The site on this target, a DUF2267 domain-containing protein from Hyphomicrobiales, posed a problem of shape. Its helices and loops were lined largely with methionines, other hydrophobic side chains and glycines, leaving few charged groups to pair with. A binder had to cover that greasy surface while accommodating the polar backbone exposed along it.

Target sequence: MQDVLNRIAAETGLTPEKAMEAVGHILNYMKNEATDPAVETMIAETPGAEAAMASAGGGGMMGSVMGAFGGGIMALGAKLMGMGLDMGQIRMIATELVTYAKANAGAETVDRVIATTPGLSQFA

Starting nanobody: EVQLVESGGGLVRAGGSLRLSCAASLRTSDDVILGMGWFRQDPGKEREFVAAIYLIFDYTSYPDSVKGRFTISKDNARNAVYLQMNNLKPEDTAVYYCAVATFNRRTGEPPLYWGQGTQVTVSS

Predicted structure:
Amino acid sequence: MQDVLNRIAAETGLTPEKAMEAVGHILNYMKNEATDPAVETMIAETPGAEAAMASAGGGGMMGSVMGAFGGGIMALGAKLMGMGLDMGQIRMIATELVTYAKANAGAETVDRVIATTPGLSQFA
Amino acid sequence: EVQLVESGGGLVRAGGSLRLSCAASLRTSDDVILGMGWFRQDPGKEREFVAAIYLIFDYTSYPDSVKGRFTISKDNARNAVYLQMNNLKPEDTAVYYCAVATFNRRTGEPPLYWGQGTQVTVSS
Repeated sequence: MQDVLNRIAAETGLTPEKAMEAVGHILNYMKNEATDPAVETMIAETPGAEAAMASAGGGGMMGSVMGAFGGGIMALGAKLMGMGLDMGQIRMIATELVTYAKANAGAETVDRVIATTPGLSQFA
Repeated sequence: EVQLVESGGGLVRAGGSLRLSCAASLRTSDDVILGMGWFRQDPGKEREFVAAIYLIFDYTSYPDSVKGRFTISKDNARNAVYLQMNNLKPEDTAVYYCAVATFNRRTGEPPLYWGQGTQVTVSS
């Protein structure tokens, strides 16, 4: 995973540690929102995934304002924007993560996860 | 802060169509739109979610009660969102509110802004 984090850091201006947090936020979103249990397999088979998830923290606080729109994707957006990322950078990080996960956990497993996670089907 | 201008309500017979519009004006470059959507409210009831478009990943969401009949779309050039309502039923009668979820990069606050509401009445 370190090569992915270094590439993200170079493209976004984040430190590698902050890039790890951003990846962790996306992985936590996938775990919380995917409706296919393949998400657990993807996390187990993707080196560095659990460490990234831990670095981003376990609990996302969602304001009642964010809950008005049905929650998880808005909370993810707020967390990533709060790190200084823009929408294009967020899409780039998601692309890098999905590519890395496919190379390690297999395209079939990852495709099931993103197909059942709100907003991620575009990364298939 | 964000200012909202909404329009498009009215009276229509069952089976008819209406298109609602909502345009958002951002006051500073620190304000970022995370999502736009529509809610509706019957007198004496809580507001009900109707549709949203999330700018994170361009994801759209609808409750089952309107899926296939209502379509949300956006115009990025105008910071506008539209709700196309087809095959309207008497139970769709309500005051419809535009909502815009934002994030302020400087303060970290994610305020939610509401329109004044527009009446939609569907006669049988």

Residues are numbered sequentially along each chain, without an antibody numbering scheme. All structures and binding outcomes here came from prediction, and none was measured. At each step, a script changed the best design so far, called the parent, and the variant was compared with it.

## Step 1: L34M, Y59V, V100L

The variant with L34M, Y59V and V100L looked, in the prediction, about as good a binder as its parent. In CDR1, M34 kept the leucine's contacts with target M74 and A78 and added G77. In CDR2, the smaller V59 held target I73 and P118 but lost G119. Position 100 in CDR3 only grazed target F69 either way. Small gains and losses may have cancelled, and the parent stayed.

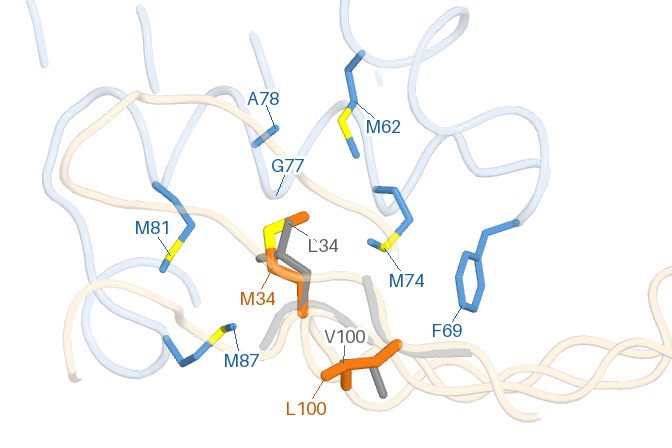
L34M and V100L near target F69, M74, G77 and A78, with old side chains in gray, new ones in orange and target residues in blue. Each close-up shows one of several predicted models, with close polar atoms joined by dashes; the text follows the consensus of the predictions, so the two can differ.

## Step 2: Y54M, L112I

With Y54M and L112I, the binder was expected to bind less tightly. Y54 in CDR2 had lain against target F69, I73 and M74 while hydrogen-bonding to the backbone of F69. Methionine preserved the nonpolar contacts but lost the bond. In CDR3, I112 kept target F69 and added V65, while binder A101 gained target M74. The missing bond was a plausible cause, though the changes were not separated. Both were discarded.

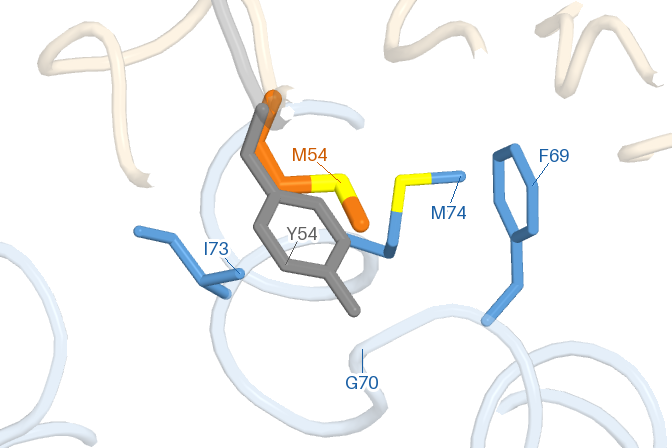
Y54M beside target F69, I73 and M74.

## Step 3: Y54M, A99Y

Y54M with A99Y rendered the binder far weaker in the model, which could no longer place it reliably. A99 in CDR3 had sat directly against target F69, so a tyrosine there may have crowded the ring, compounding the removal of Y54. The parent was kept.

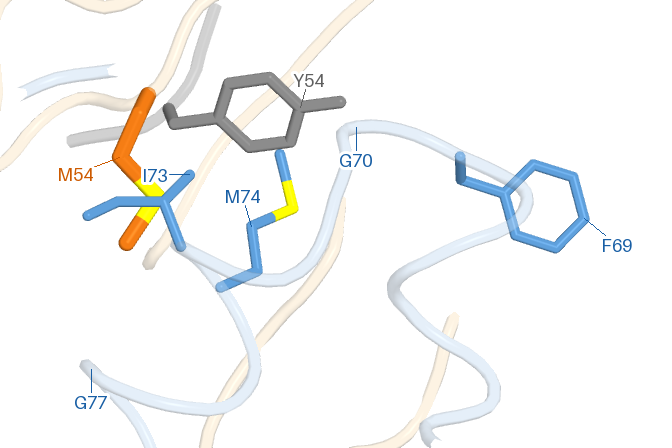
Y54M with target F69, I73, M74 and G77.

## Step 4: I56L, L112E

For I56L and L112E, the model reported improved binding. In CDR2, I56 had touched target I73, G77 and M87; leucine, which branches farther from the backbone, met I73, L76 and I90. E112 exchanged a nonpolar contact with target F69 for hydrogen bonds to the backbone of G67 and A68, and binder framework residue W114 came against A68. A carboxylate can accept bonds from exposed backbone amides, which may suit this loop. Either change could have driven the gain, and both entered the new parent.

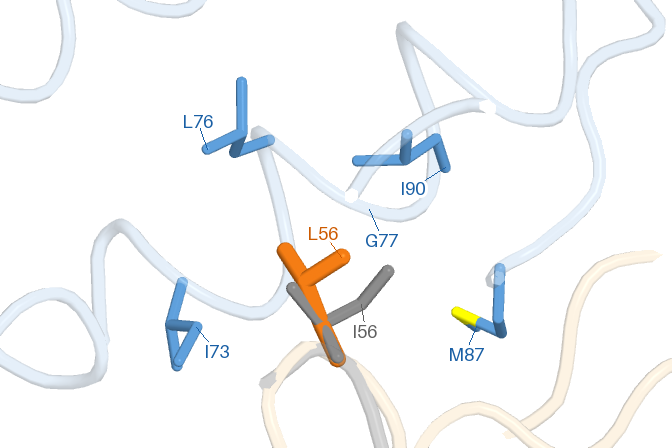
I56L among target I73, L76, G77, M87 and I90.

## Step 5: G35N, Y54F, P110L

G35N, Y54F and P110L sent predicted affinity sharply down, leaving no trustworthy bound structure. G35 in CDR1 had lain close to target F69 and M74, perhaps with too little room for asparagine. Phenylalanine lacked the hydroxyl of Y54, and P110 in CDR3 had rested on target M66. The blame could not be divided, and none was kept.

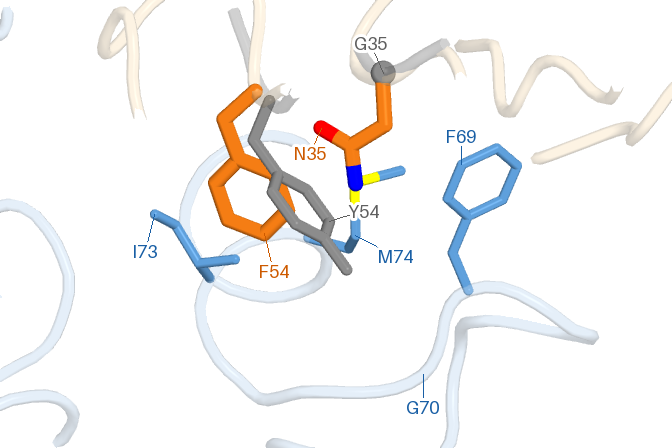
Y54F and G35N, laid onto the parent's pose, near target F69, I73 and M74.

## Step 6: L56Y

The L56Y variant looked like a much worse binder in the prediction, and its placement was uncertain. L56 had nestled among target I73, L76 and I90. This lone change suggested that the hydrophobic recess could not take a long, rigid ring with a polar tip. Leucine stayed.

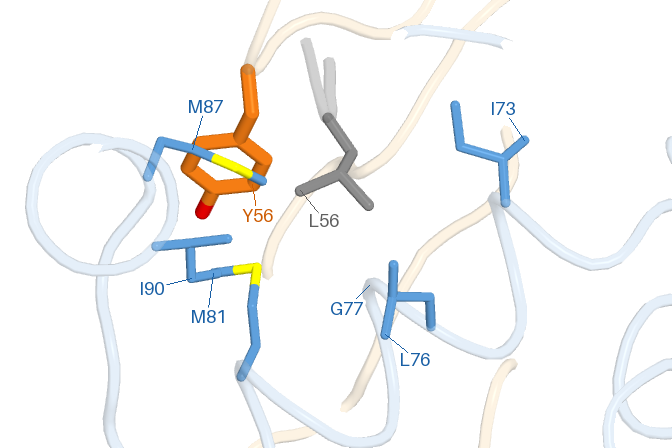
L56Y, superimposed on the parent's pose, among target I73, L76, M87 and I90.

## Step 7: G37L, Y54S, R105H

With G37L, Y54S and R105H, the binder was expected to bind far less tightly, and no dependable complex emerged. G37 in CDR1 had bordered target F69, where leucine might clash. Serine was probably too short to replace Y54, while R105 in CDR3 had only brushed target M81, G84 and L85. The parent stood.

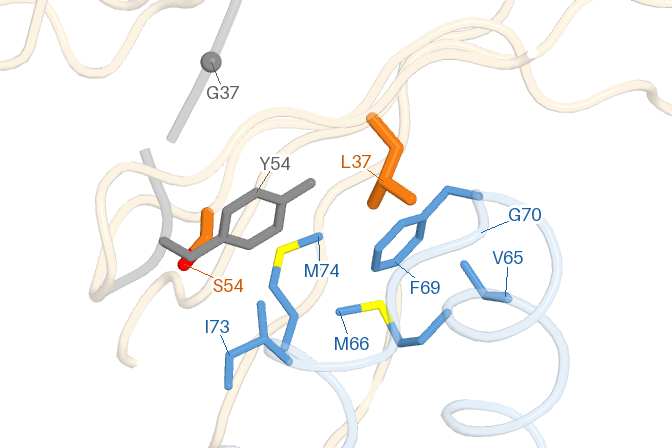
Y54S and G37L near target M66, F69, I73 and M74.

## Step 8: A101G

A101G rendered the binder stronger in the model. This CDR3 alanine had pressed against target F69 and M74, which glycine only skimmed. Binder E112 gained contact with F69, while binder P110 lost target M66. The contacts alone did not explain the gain, though removing a methyl group may have let the loop settle more comfortably. G101 was carried forward.

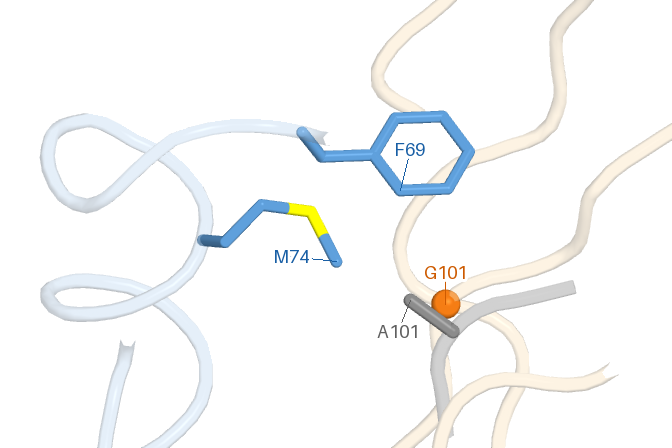
A101G beside target F69 and M74.

## Step 9: I33V, Y54R, L56N

For I33V, Y54R and L56N, the model reported severely impaired binding, without a credible docked arrangement. I33 in CDR1 had made only glancing contact with target M87. The other changes put a charge where Y54 had met target F69, I73 and M74, and an amide in the greasy recess around L56. Burying such groups without partners is usually costly. All were dropped.

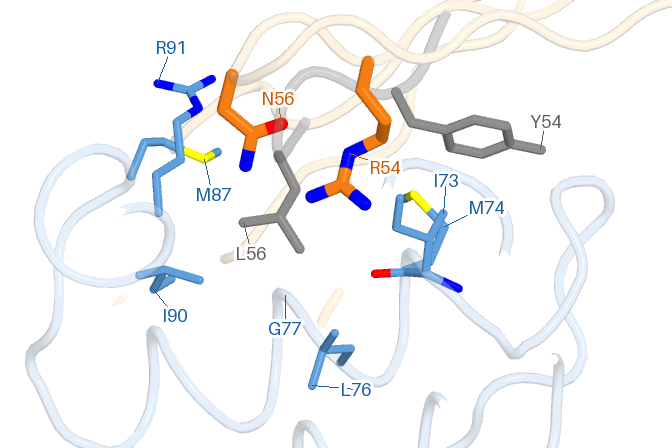
Y54R and L56N, overlaid on the parent's pose, with target I73, M74, L76, M87 and I90.

## Step 10: F57N

F57N lowered predicted affinity steeply, and the binding position became unreliable. F57 in CDR2 had filled a pocket formed by target I73, I90, R91, A94, G119, L120 and F123, with a backbone hydrogen bond to Q122. A small polar side chain presumably left much of that space empty. Phenylalanine was retained.

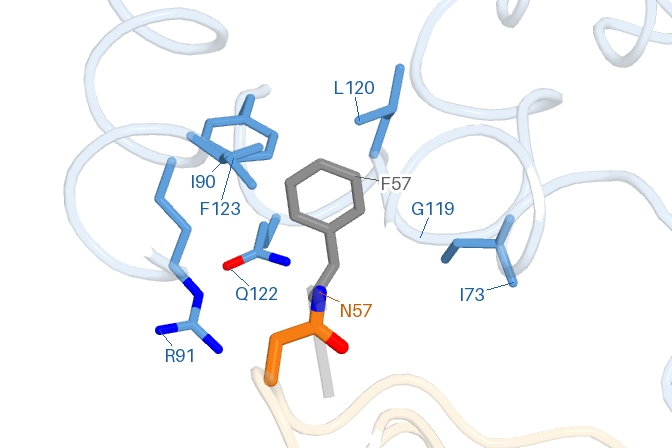
F57N, placed on the parent's pose, among target I73, I90, R91, L120 and F123.

## Step 11: P110V

The P110V variant looked neither better nor worse than the parent in the prediction. Proline had by then only brushed target S64, and valine lay just as loosely near M74 and A78. Binder L56 lost target M87. Position 110 seemed to bear little load, and the parent was unchanged.

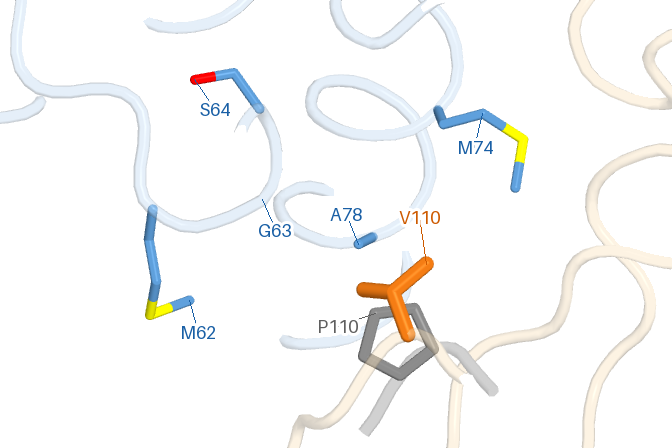
P110V near target S64, M74 and A78.

## Step 12: G108K

With G108K, the binder was expected to bind about as tightly as before. G108 in CDR3 had no consistent contact. Lysine formed a hydrogen bond to the backbone of target G82, while binder E112 lost target F69. A bond from a flexible side chain competing with water may be worth little. The change was not adopted.

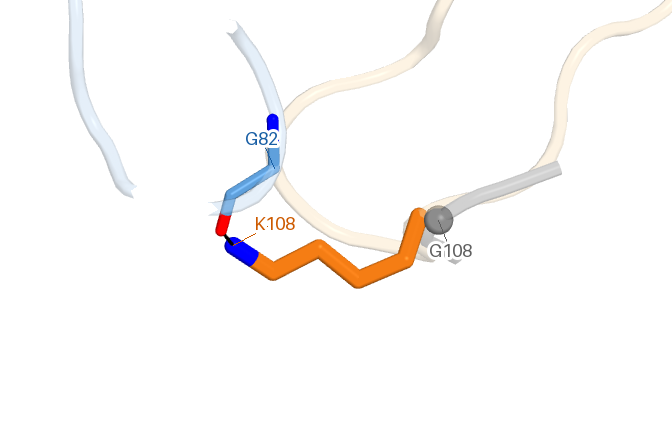
G108K beside target G82.

## Step 13: Y59N, V100A, G108Y

Y59N, V100A and G108Y rendered the binder much weaker in the model, with no reliable placement. Y59 had covered target P118 and G119, whereas V100 had been marginal and G108 uninvolved. Since valine at 59 had been tolerated in step 1, asparagine's polarity was one suspect, but the other changes could also have disturbed CDR3. The parent remained.

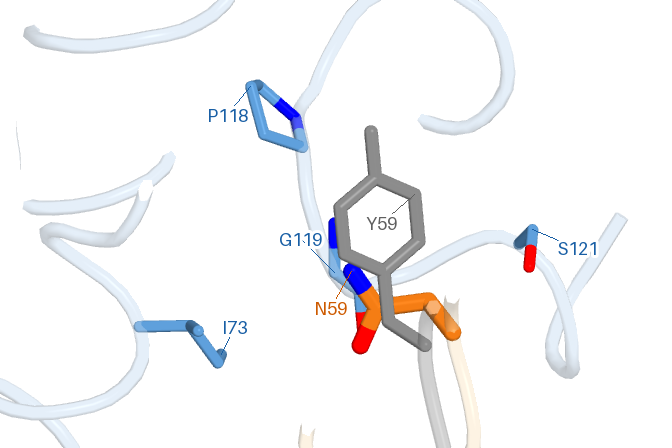
Y59N near target I73, P118 and G119.

## Step 14: L56F, R105H

For L56F and R105H, the model reported impaired binding. F56 kept target I73 and M87, adding G77 and a backbone hydrogen bond to R91, but lost L76 and I90. H105 remained peripheral, near target M81. Binder L34, L55 and P110 gained contacts, while F57 lost target G119. As with tyrosine, a ring at 56 seemed to fit less well than leucine, although R105H may have contributed. Neither was kept.

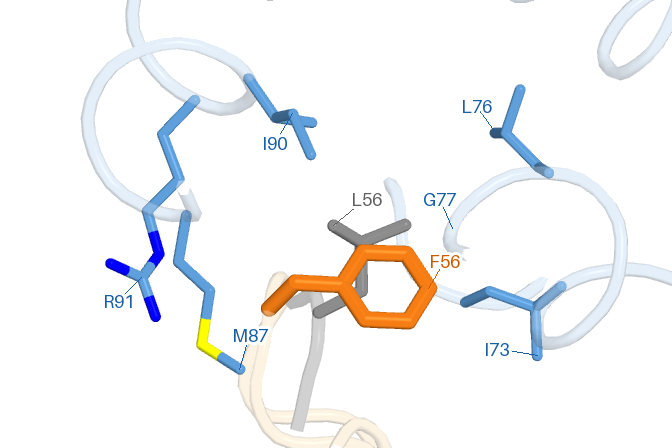
L56F among target I73, L76, G77, M87, I90 and R91.

## Step 15: G35A, L55Y, P110V

G35A, L55Y and P110V raised predicted affinity. A35 sat against target F69 and M74, which glycine had only approached. In CDR2, position 55 lost its backbone hydrogen bond to target R91, and the tyrosine merely grazed M87. V110 again lay loosely near target M74 and A78. Binder E112 gained contact with target A68, and F57 lost R91. P110V alone had been neutral, and a methyl filling a small gap at 35 was an attractive but untested explanation. All three entered the parent.

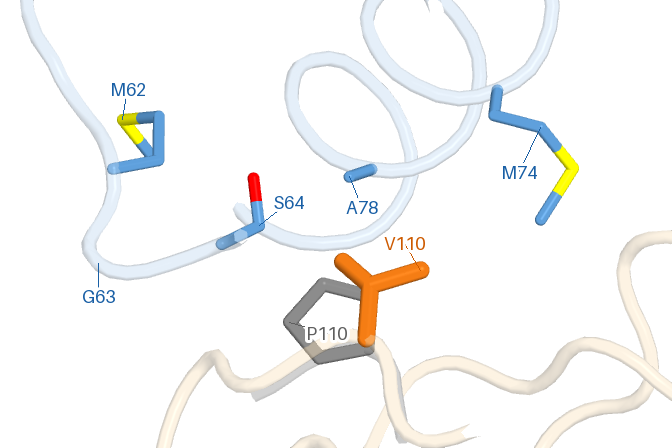
P110V with target S64, M74 and A78.

## Step 16: Y54N

The Y54N variant looked like a far worse binder in the prediction. Asparagine kept target I73 but lost M74 and F69, including the backbone hydrogen bond. Binder L34, A35 and L56 also shed contacts, and new backbone bonds from Y55 and L56 to target R91 did not compensate. This isolated change suggested that polarity could not replace the tyrosine's reach and ring. Y54 stayed.

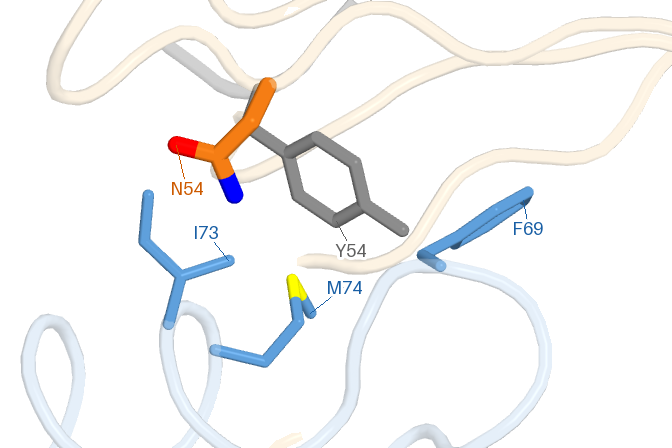
Y54N beside target F69, I73 and M74.

## What the predictions favored

The best design came from step 15 and carried G35A, L55Y, I56L, A101G, P110V and L112E. It was predicted to bind far better than the starting nanobody, with a confidently modelled interface.

Final nanobody: EVQLVESGGGLVRAGGSLRLSCAASLRTSDDVILAMGWFRQDPGKEREFVAAIYYLFDYTSYPDSVKGRFTISKDNARNAVYLQMNNLKPEDTAVYYCAVGTFNRRTGEVPEYWGQGTQVTVSS

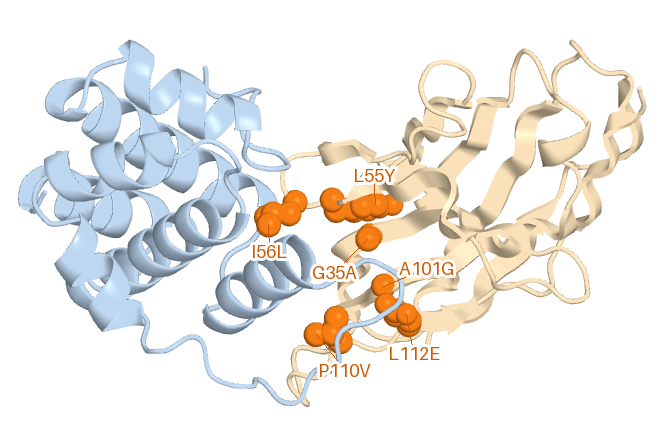
The final complex, with the target in pale blue, the binder in pale orange and side chains that differ from the start as orange spheres.

The predictions favored a CDR2 with tyrosine at 54, offering both a ring and a hydrogen bond to target F69, leucine at 56 against target I73, L76 and I90, and phenylalanine at 57 in the neighboring pocket. Around target F69, they favored small binder residues: glycine at 101 and, less certainly, alanine at 35. Glutamate at 112, bonded to the target loop's backbone, belonged to a favorable pair of changes. Binder D58, salt-bridged to target R91, and F103, against target A78, M81 and G82, persisted but were never varied.

Binder positions 108 and 110 each tolerated a substitution with little effect. The predictions argued against replacing Y54, putting rings at 56 or making 57 small and polar, and, from combined changes only, against crowding target F69 with bulky residues at 35, 37 or 99.